# Shaping a minibinder against a beta-glucosidase

The target was a beta-glucosidase from the leotiomyceta fungi, possibly just one domain of the enzyme. The site spanned its N-terminal segment, several strands, and nearby loops and helices. The binder was an 86-residue miniprotein.

Target sequence: MNITPRYEFGFGLSYTAFELGNGGKVEASSLSNNSLSAKPNPDVKVEVGGHPELWEDVAIVTARVSNVGKVAGHTVPQLYVSFPSSTPRGTPIRVLRGFERVYLAAGETAEVSFRLKRRDVSYWDSDDQAWVVPEGVFTFNVGFSSRDLRGQGELKLR

Starting binder: MTETYYVDLAVKMDDEGIFVVVDAPDVDTSFIRAPSPEDLPESVTVEIEDDDGEIVEVTIPKESFLEVLRRAKNSGSGQVVTSIER

Computed backbone of the complex, before any changes:
């Protein structure tokens, strides 16, 4: 129980029905002109907070969200990233990496986009003491909660 | 004995305020919305089921959400590593 409620908990849950449009298709594409390097540029000084390349956008994931119910409402589509099987054991299988909050009228569809930073697709390699983008195929899941995943897409960043 | 748990967060701030999403293993996603960072609760508690099926409470301080915003400006994600003493 909150002593001084200054916030809303759980608000944004919907009284209408939402779906991923286009058959649940989730599209992912690289924002890099070239295949992503495994590690950030070693010639750049590492700053407090980490290597600056970690915070650069490297991929974008898009999905369509439709209000298939009879009333307008908000929904919070979320993006979960699954790392390639090549990723070292102990790396979380599926991690939250983004969300969007959208308001849709009944019958309305909107496109949502999730931009991913290099850090979002990297794991920490303790042997190399570095953030590493794994080789192989990432899976991007979009849903309305971690227990309600509605569609997925794939992307190979290196 | 110290046990370590990982909790994912995502934070977004815009003209309508600040919105926080928290996710952890075996727990459905939690949502918090406030008019401003000052209005966020000082901490958020998430219950995680350990390997033995017991519930472990993980407390995420408000500073963790604010740190994500400082690095990513208006939106970003992060992970909190927390330890529970026995």
């Amino acid at each position: 129980m909150n002593i001084t409620p200054r916030y809303e908990f759980g608000f944004g849950l919907s009284y209408t029905a939402f779906e991923l449009g286009n058959g649940g298709k989730v599209e992912a594409s690289s924002l890099s002109n070239n295949s992503l390097s495994a590690k950030p540029n070693p010639d750049v000084k590492v700053e407090v907070g980490g290597h600056p390349e970690l915070w650069e956008d490297v991929a974008i994931v898009t999905a369509r969200v439709s209000n298939v119910g009879k009333v307008a409402g908000h929904t919070v589509p979320q993006l979960y990233v699954s790392f390639p099987s090549s990723t070292p054991r102990g790396t979380p299988i599926r991690v939250l990496r983004g969300f969007e909050r959208v308001y849709l009228a009944a019958g309305e569809t909107a496109e949502v986009s999730f931009r991913l930073k290099r850090r979002d697709v990297s794991y920490w390699d303790s042997d190399d003491q570095a953030w590493v983008v794994p080789e192989g195929v990432f899976t991007f899941n979009v849903g309305f909660s971690s227990r309600d995943l509605r569609g997925q897409g794939e992307l190979k960043l290196r | 004995m110290t046990e370590t748990y990982y909790v994912d967060l995502a934070v977004k701030m815009d003209d309508e305020g600040i919105f926080v999403v928290v996710d952890a293993p075996d727990v459905d996603t939690s949502f918090i919305r406030a008019p401003s960072p000052e209005d966020l609760p000082e901490s958020v508690t998430v219950e995680i089921e350990d390997d033995d099926g017991e519930i472990v409470e993980v407390t995420i301080p408000k500073e963790s959400f604010l740190e994500v915003l400082r690095r990513a400006k208006n939106s970003g994600s992060g992970q909190v590593v927390t330890s529970i003493e026995r």

All structures and effects on binding came from computer prediction, and none was measured. Every edit was made in the binder, each time starting from the best design so far.

## The second and third strands

The first design combined Phe19Leu + Asp26Ala + Arg33Glu + Glu38Tyr. Phe19, in strand 2, had rested on target Phe99 and Arg101. Arg33, in strand 3, had paired its backbone with target Glu8 and lay near the like-charged Arg101, while loop residues Asp26 and Glu38 only grazed the target. This variant was predicted to bind far less tightly than the start. No reliable complex emerged, so the loss could not be traced to one edit.

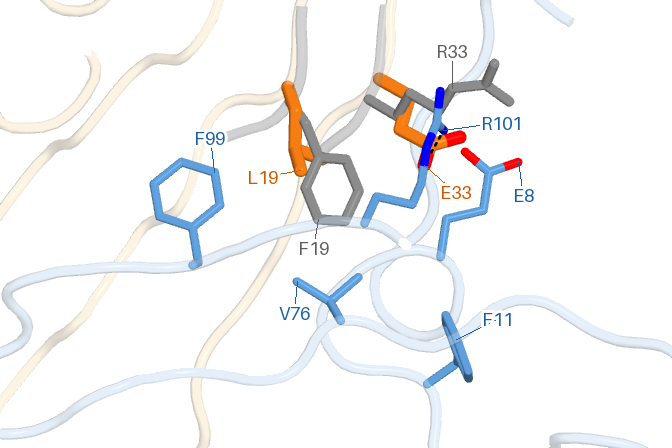
Arg33Glu and Phe19Leu near target Glu8, Phe99 and Arg101, with old side chains gray, new ones orange and target residues blue. These views use one predicted model apiece and draw its polar contacts as dashes; the text goes by what most predictions agree on, which may be fewer bonds.

Phe19Met + Asp23Tyr + Arg33Asn + Ala72Gly revisited two of those positions. Asp23, in strand 2, had touched target Tyr80 and Leu96 and hydrogen-bonded to Ser146, and helix residue Ala72 brushed target Lys117. The modelled association was favored over the start, and all four edits were kept. In a shifted pose, Met19 met target Val76 and Phe99, Tyr23 lay against Tyr80, Leu96 and Ser146, and Asn33 touched Phe11. Binder Asp8 gained a salt bridge to target Arg97. Aromatic packing and relief of charge repulsion may both have helped, but neither was tested alone.

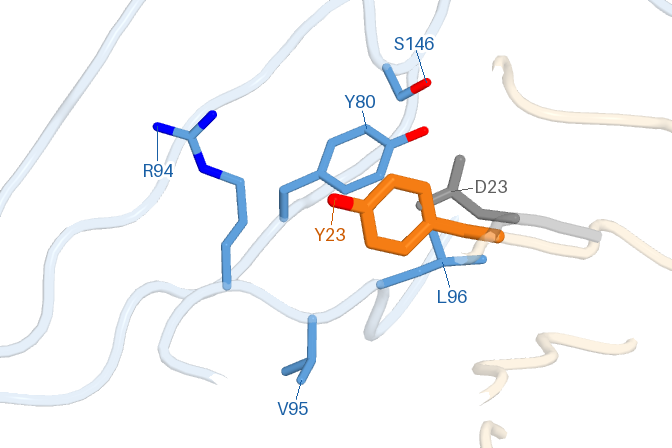
Asp23Tyr beside target Tyr80, Leu96 and Ser146.

Val21Leu lengthened a strand 2 side chain that had contacted target Leu96 and Phe99. In the predictions it appeared to boost binding, and it was carried forward. Leu21 reached target Gln78 as well as Phe99, and binder Met19 now touched Arg101. The extra carbon probably filled this largely nonpolar patch more fully.

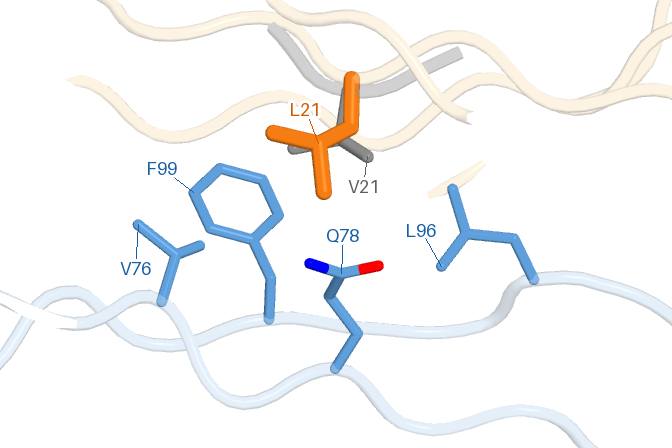
Val21Leu among target Val76, Gln78, Leu96 and Phe99.

## The first strand and the surrounding contacts

Next came Asp8Asn + Lys12Ser + Asp14Ser + Tyr23Phe. The three strand 1 residues had formed salt bridges with target Arg97, Glu100 and Arg101, respectively, and Tyr23 had covered target Tyr80, Leu96 and Ser146. The predicted effect was much weaker binding. The complex could not be placed with confidence, plausibly because three charge pairs vanished together.

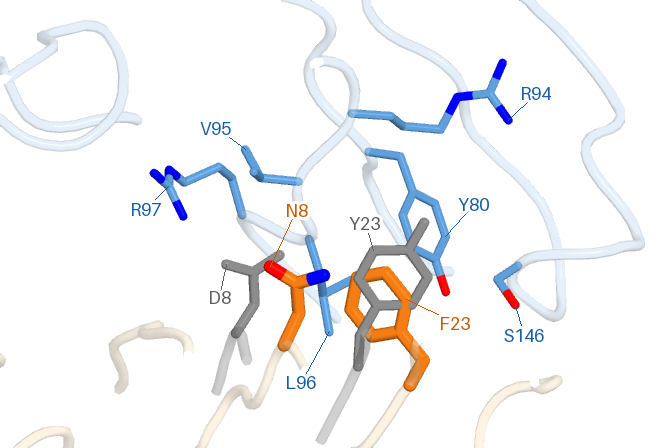
Tyr23Phe and Asp8Asn near target Tyr80, Leu96, Arg97 and Ser146.

Ala34Val changed a strand 3 residue with no lasting target contact. With it in place, the modelled binder appeared to match the best design so far, and the edit was not kept. Valine found no steady partner either, which probably explained the indifference.

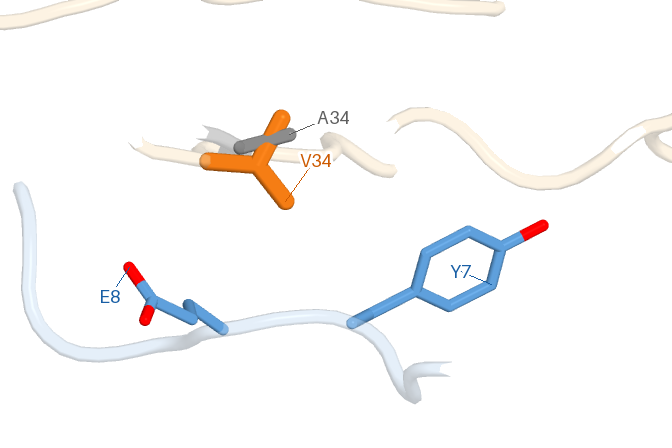
Ala34Val near target Tyr7 and Glu8.

Glu16Gln + Leu21Ile + Tyr23Phe + Glu38Ile altered both strand 2 and the loops. Glu16 had paired with target Arg101, Leu21 had touched Gln78 and Phe99, and Tyr23 had sat on Tyr80, Leu96 and Ser146; Glu38 had no steady partner. The variant was expected to bind much less tightly than the best design so far. The pose moved, and none of the new residues held a contact. Binder Val20 and Val22 touched target Phe99 and Leu96 instead, suggesting that strand 2 had lost its fit, though no single edit could be blamed.

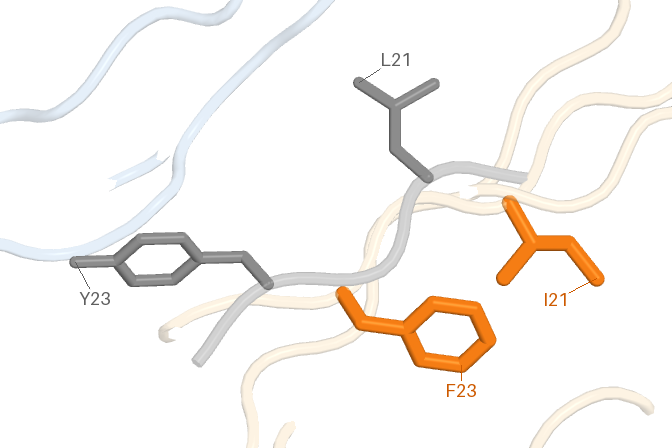
Tyr23Phe and Leu21Ile, with the old binder laid onto the new pose and no target residue close enough to draw.

Pro41Glu replaced a loop proline that had leaned on target Tyr7. The computed association was on par with the best design so far, and proline stayed. Glu41 touched target Ile3 instead, apparently trading one peripheral contact for another.

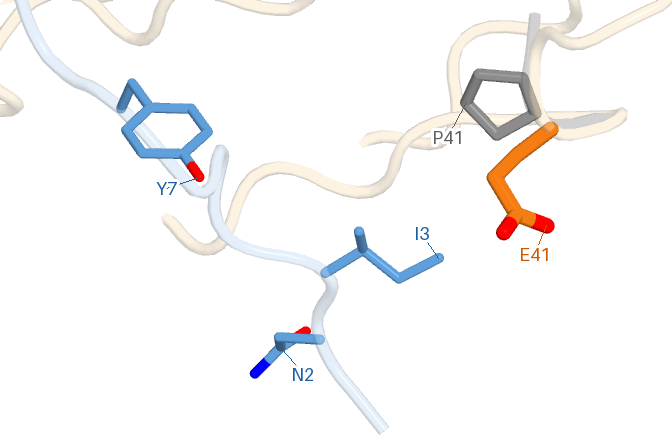
Pro41Glu near target Asn2, Ile3 and Tyr7.

Asp8Trp + Ala10Trp + Val11Met + Lys12Val rebuilt strand 1. Besides its salt bridge, Asp8 had touched target Val95 and Leu96 and hydrogen-bonded to the Leu96 backbone. Ala10 had nestled against target Leu96 and Phe99, Val11 had skimmed Phe99, and Lys12 had paired with Glu100. In the predictions, these edits severely compromised binding. No dependable pose remained; two tryptophans may have crowded the surface just as two salt bridges were removed.

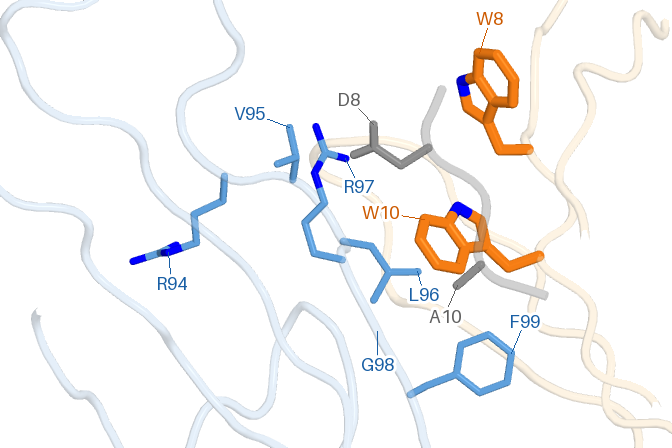
Ala10Trp and Asp8Trp along the target stretch from Arg94 to Phe99.

Asp8Thr changed only the residue that had engaged target Val95, Leu96 and Arg97. Its likely effect, as modelled, was far weaker binding. Thr8 made no steady contact, and binder Tyr6 lost its hold on target Pro92. This single edit suggested that the carboxylate anchored strand 1 in a way a neutral side chain could not.

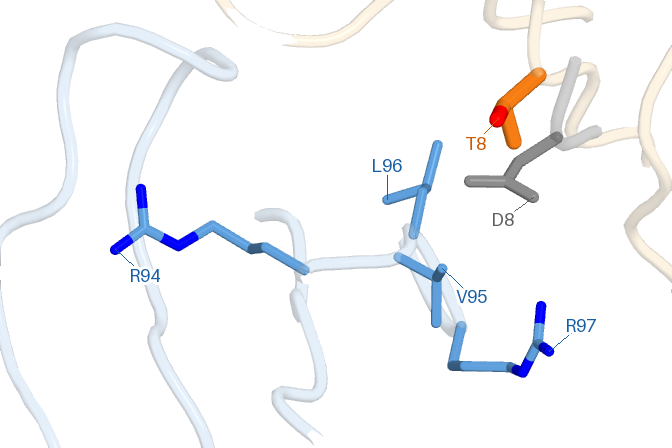
Asp8Thr beside target Arg94, Val95, Leu96 and Arg97.

## The helix and the target's N-terminal segment

Ile32Phe + Ala34Val + Asp39Ser + Arg71Leu touched separate parts of the interface. Ile32, in strand 3, had contacted target Tyr7, and helix residue Arg71 had lain on target Trp55. Ala34 and loop residue Asp39 had no stable partners. With these edits, the binder was predicted to outbind the best design so far, and all four were retained. Phe32 settled on target Ile3 and Pro5, and Leu71 on Gly49 and Trp55. Val34 only grazed target Tyr7, and Ser39 stayed free. Added nonpolar packing at positions 32 and 71 was a plausible cause, although their shares could not be separated.

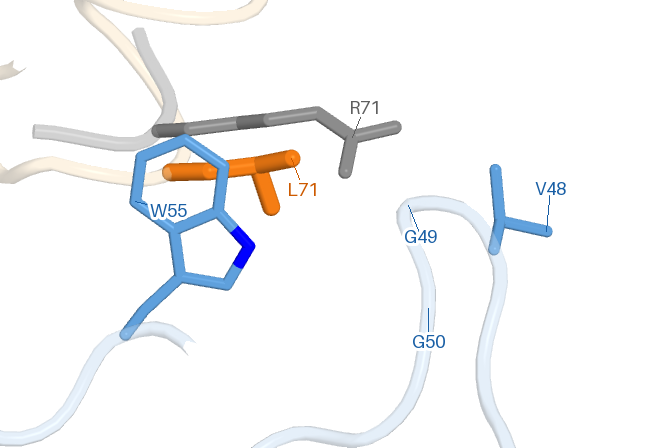
Arg71Leu near target Val48, Gly49, Gly50 and Trp55.

Pro41Glu was then tried on this new background, where Pro41 had no steady target contact. The variant was expected to bind far less tightly than the best design so far. Glu41 merely skimmed target Pro5 and Tyr7, while the pose shifted and binder Tyr6, Asp8 and Met19 each lost a contact. Local contacts did not explain why a previously neutral edit now cost so much.

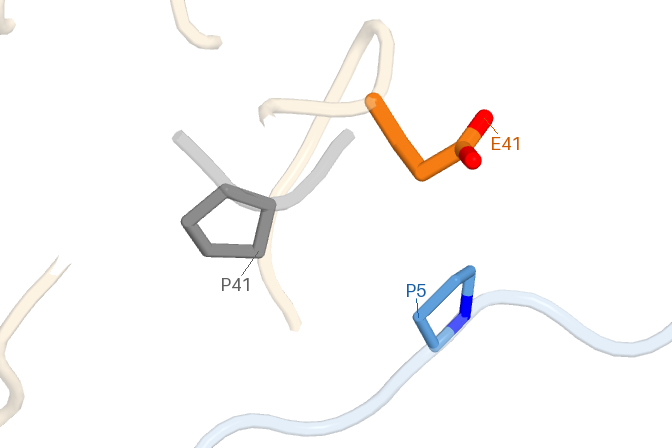
Pro41Glu near target Pro5, with the old binder laid onto the new pose.

Asp8Gly + Phe31Tyr + Asn33Pro + Glu47Pro followed. Asp8 had held target Val95, Leu96 and Arg97. In strand 3, Phe31 had covered target Phe9, Gly10 and Phe11, and Asn33 had touched Tyr7 and hydrogen-bonded to Glu8. Glu47, in strand 4, brushed target Met1. The modelled association was strongly disfavored relative to the best design so far. The binder shifted, Tyr31 moved to target Val76, and the other new residues made no lasting contact. Losing Asp8 might have been enough, and prolines also tend to disrupt strands.

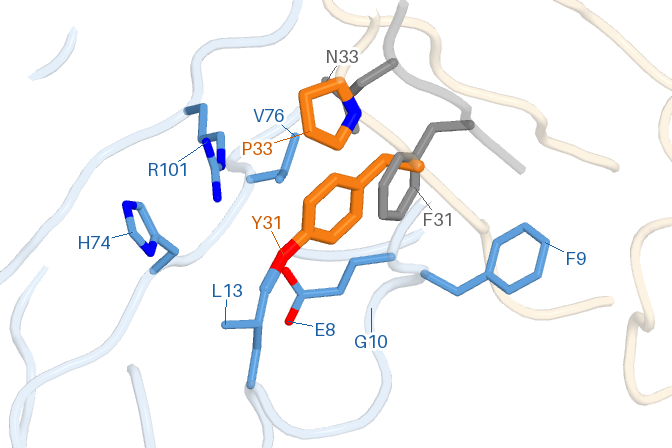
Phe31Tyr and Asn33Pro near target Glu8, Phe9, Gly10 and Val76.

## Strands and loops across the site

Lys12Phe + Asp28Glu + Asn33Gly + Val44Met removed the side chain paired with target Glu100 and the one bonded to target Glu8. Loop residue Asp28 had hydrogen-bonded to target Ser146 and touched Arg147, and Val44, in strand 4, had met target Ile3. In the predictions, binding suffered greatly. No trustworthy pose resulted, perhaps because several polar contacts were disturbed at once.

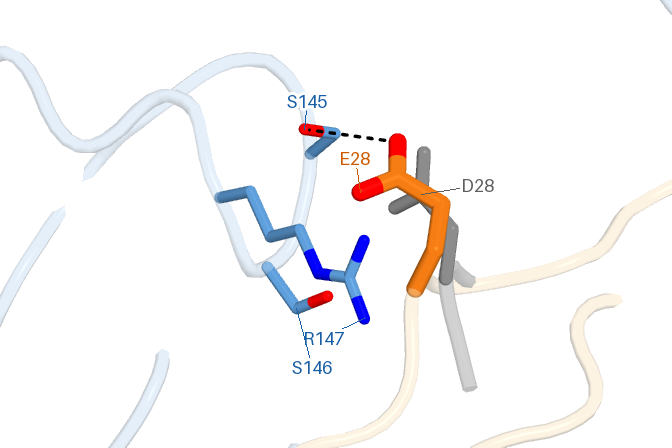
Asp28Glu beside target Ser145, Ser146 and Arg147.

In Ala10Tyr + Val11Ile + Phe31Val + Gln79Leu, the small Ala10 had faced target Leu96 and Phe99, and Phe31 had spanned target Phe9 to Phe11. Val11 and the strand 6 residue Gln79 had made only glancing contacts. The predicted effect was much weaker binding. Tyr10 kept alanine's partners, but the pose shifted, Val31 moved onto target Leu13 and Val76, and binder Asp8 lost its hydrogen bond to target Leu96. Bulk at position 10 may have pried strand 1 away, although the edits were not separated.

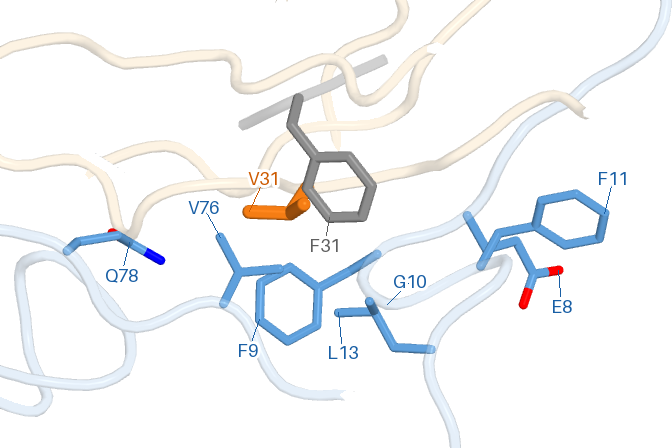
Phe31Val near target Phe9, Gly10, Phe11, Leu13 and Val76.

Tyr6Trp + Leu21Asn + Val22Ala + Leu71Tyr changed four packing residues. Tyr6, in strand 1, had touched target Pro92 and hydrogen-bonded to the Gly90 backbone. Leu21 had contacted target Gln78, Leu96 and Phe99, Val22 had met Met1, and Leu71 had rested on Gly49 and Trp55. The modelled binder appeared to fall far short of the best design so far. No confident complex was found; a polar asparagine in the nonpolar patch was one possible cause.

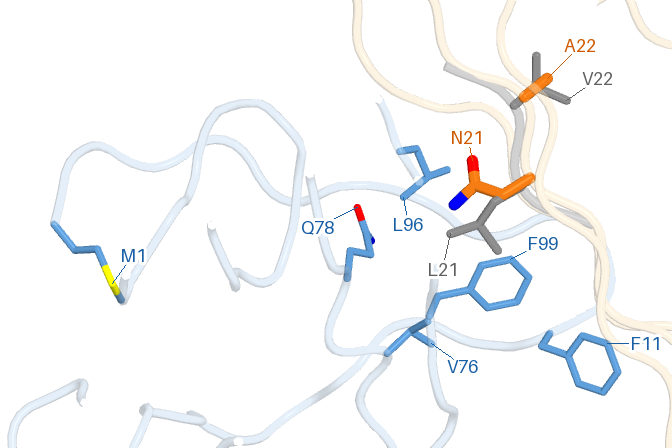
Leu21Asn and Val22Ala near target Met1, Gln78, Leu96 and Phe99.

## The interface as a whole

The best design overall carried Phe19Met + Val21Leu + Asp23Tyr + Ile32Phe + Arg33Asn + Ala34Val + Asp39Ser + Arg71Leu + Ala72Gly. It was predicted to bind far better than the start, through a confidently modelled interface.

Final binder: MTETYYVDLAVKMDDEGIMVLVYAPDVDTSFFNVPSPESLPESVTVEIEDDDGEIVEVTIPKESFLEVLRLGKNSGSGQVVTSIER

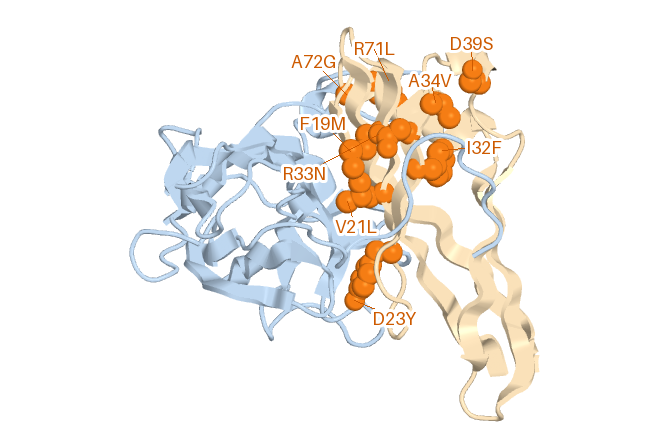
The final complex, with the target pale blue, the binder pale orange and the side chains that differ from the start as orange spheres.

The predictions favored a nonpolar center bordered by polar anchors. Single edits gave the clearest evidence: aspartate at binder position 8, facing target Arg97 and the Leu96 backbone, and leucine at 21, over target Gln78, Leu96 and Phe99.

Grouped edits and the final contacts supported the rest less directly. The center suited a small Ala10, a flexible Met19 and an aromatic Tyr23. Binder Phe31 and Phe32 covered the target's N-terminal segment, and Leu71 covered target Trp55. At the borders, binder Lys12 paired with target Glu100, Asn33 bonded to Glu8, and Asp28 and Thr29 bonded to Ser146.

The predictions argued against replacing Asp8 and, more tentatively, against bulk at position 10, a polar residue at 21, proline in the strands and the loss of strand 1 salt bridges. They also warned against assuming that a neutral edit, such as Pro41Glu, would stay neutral once the rest of the binder had changed.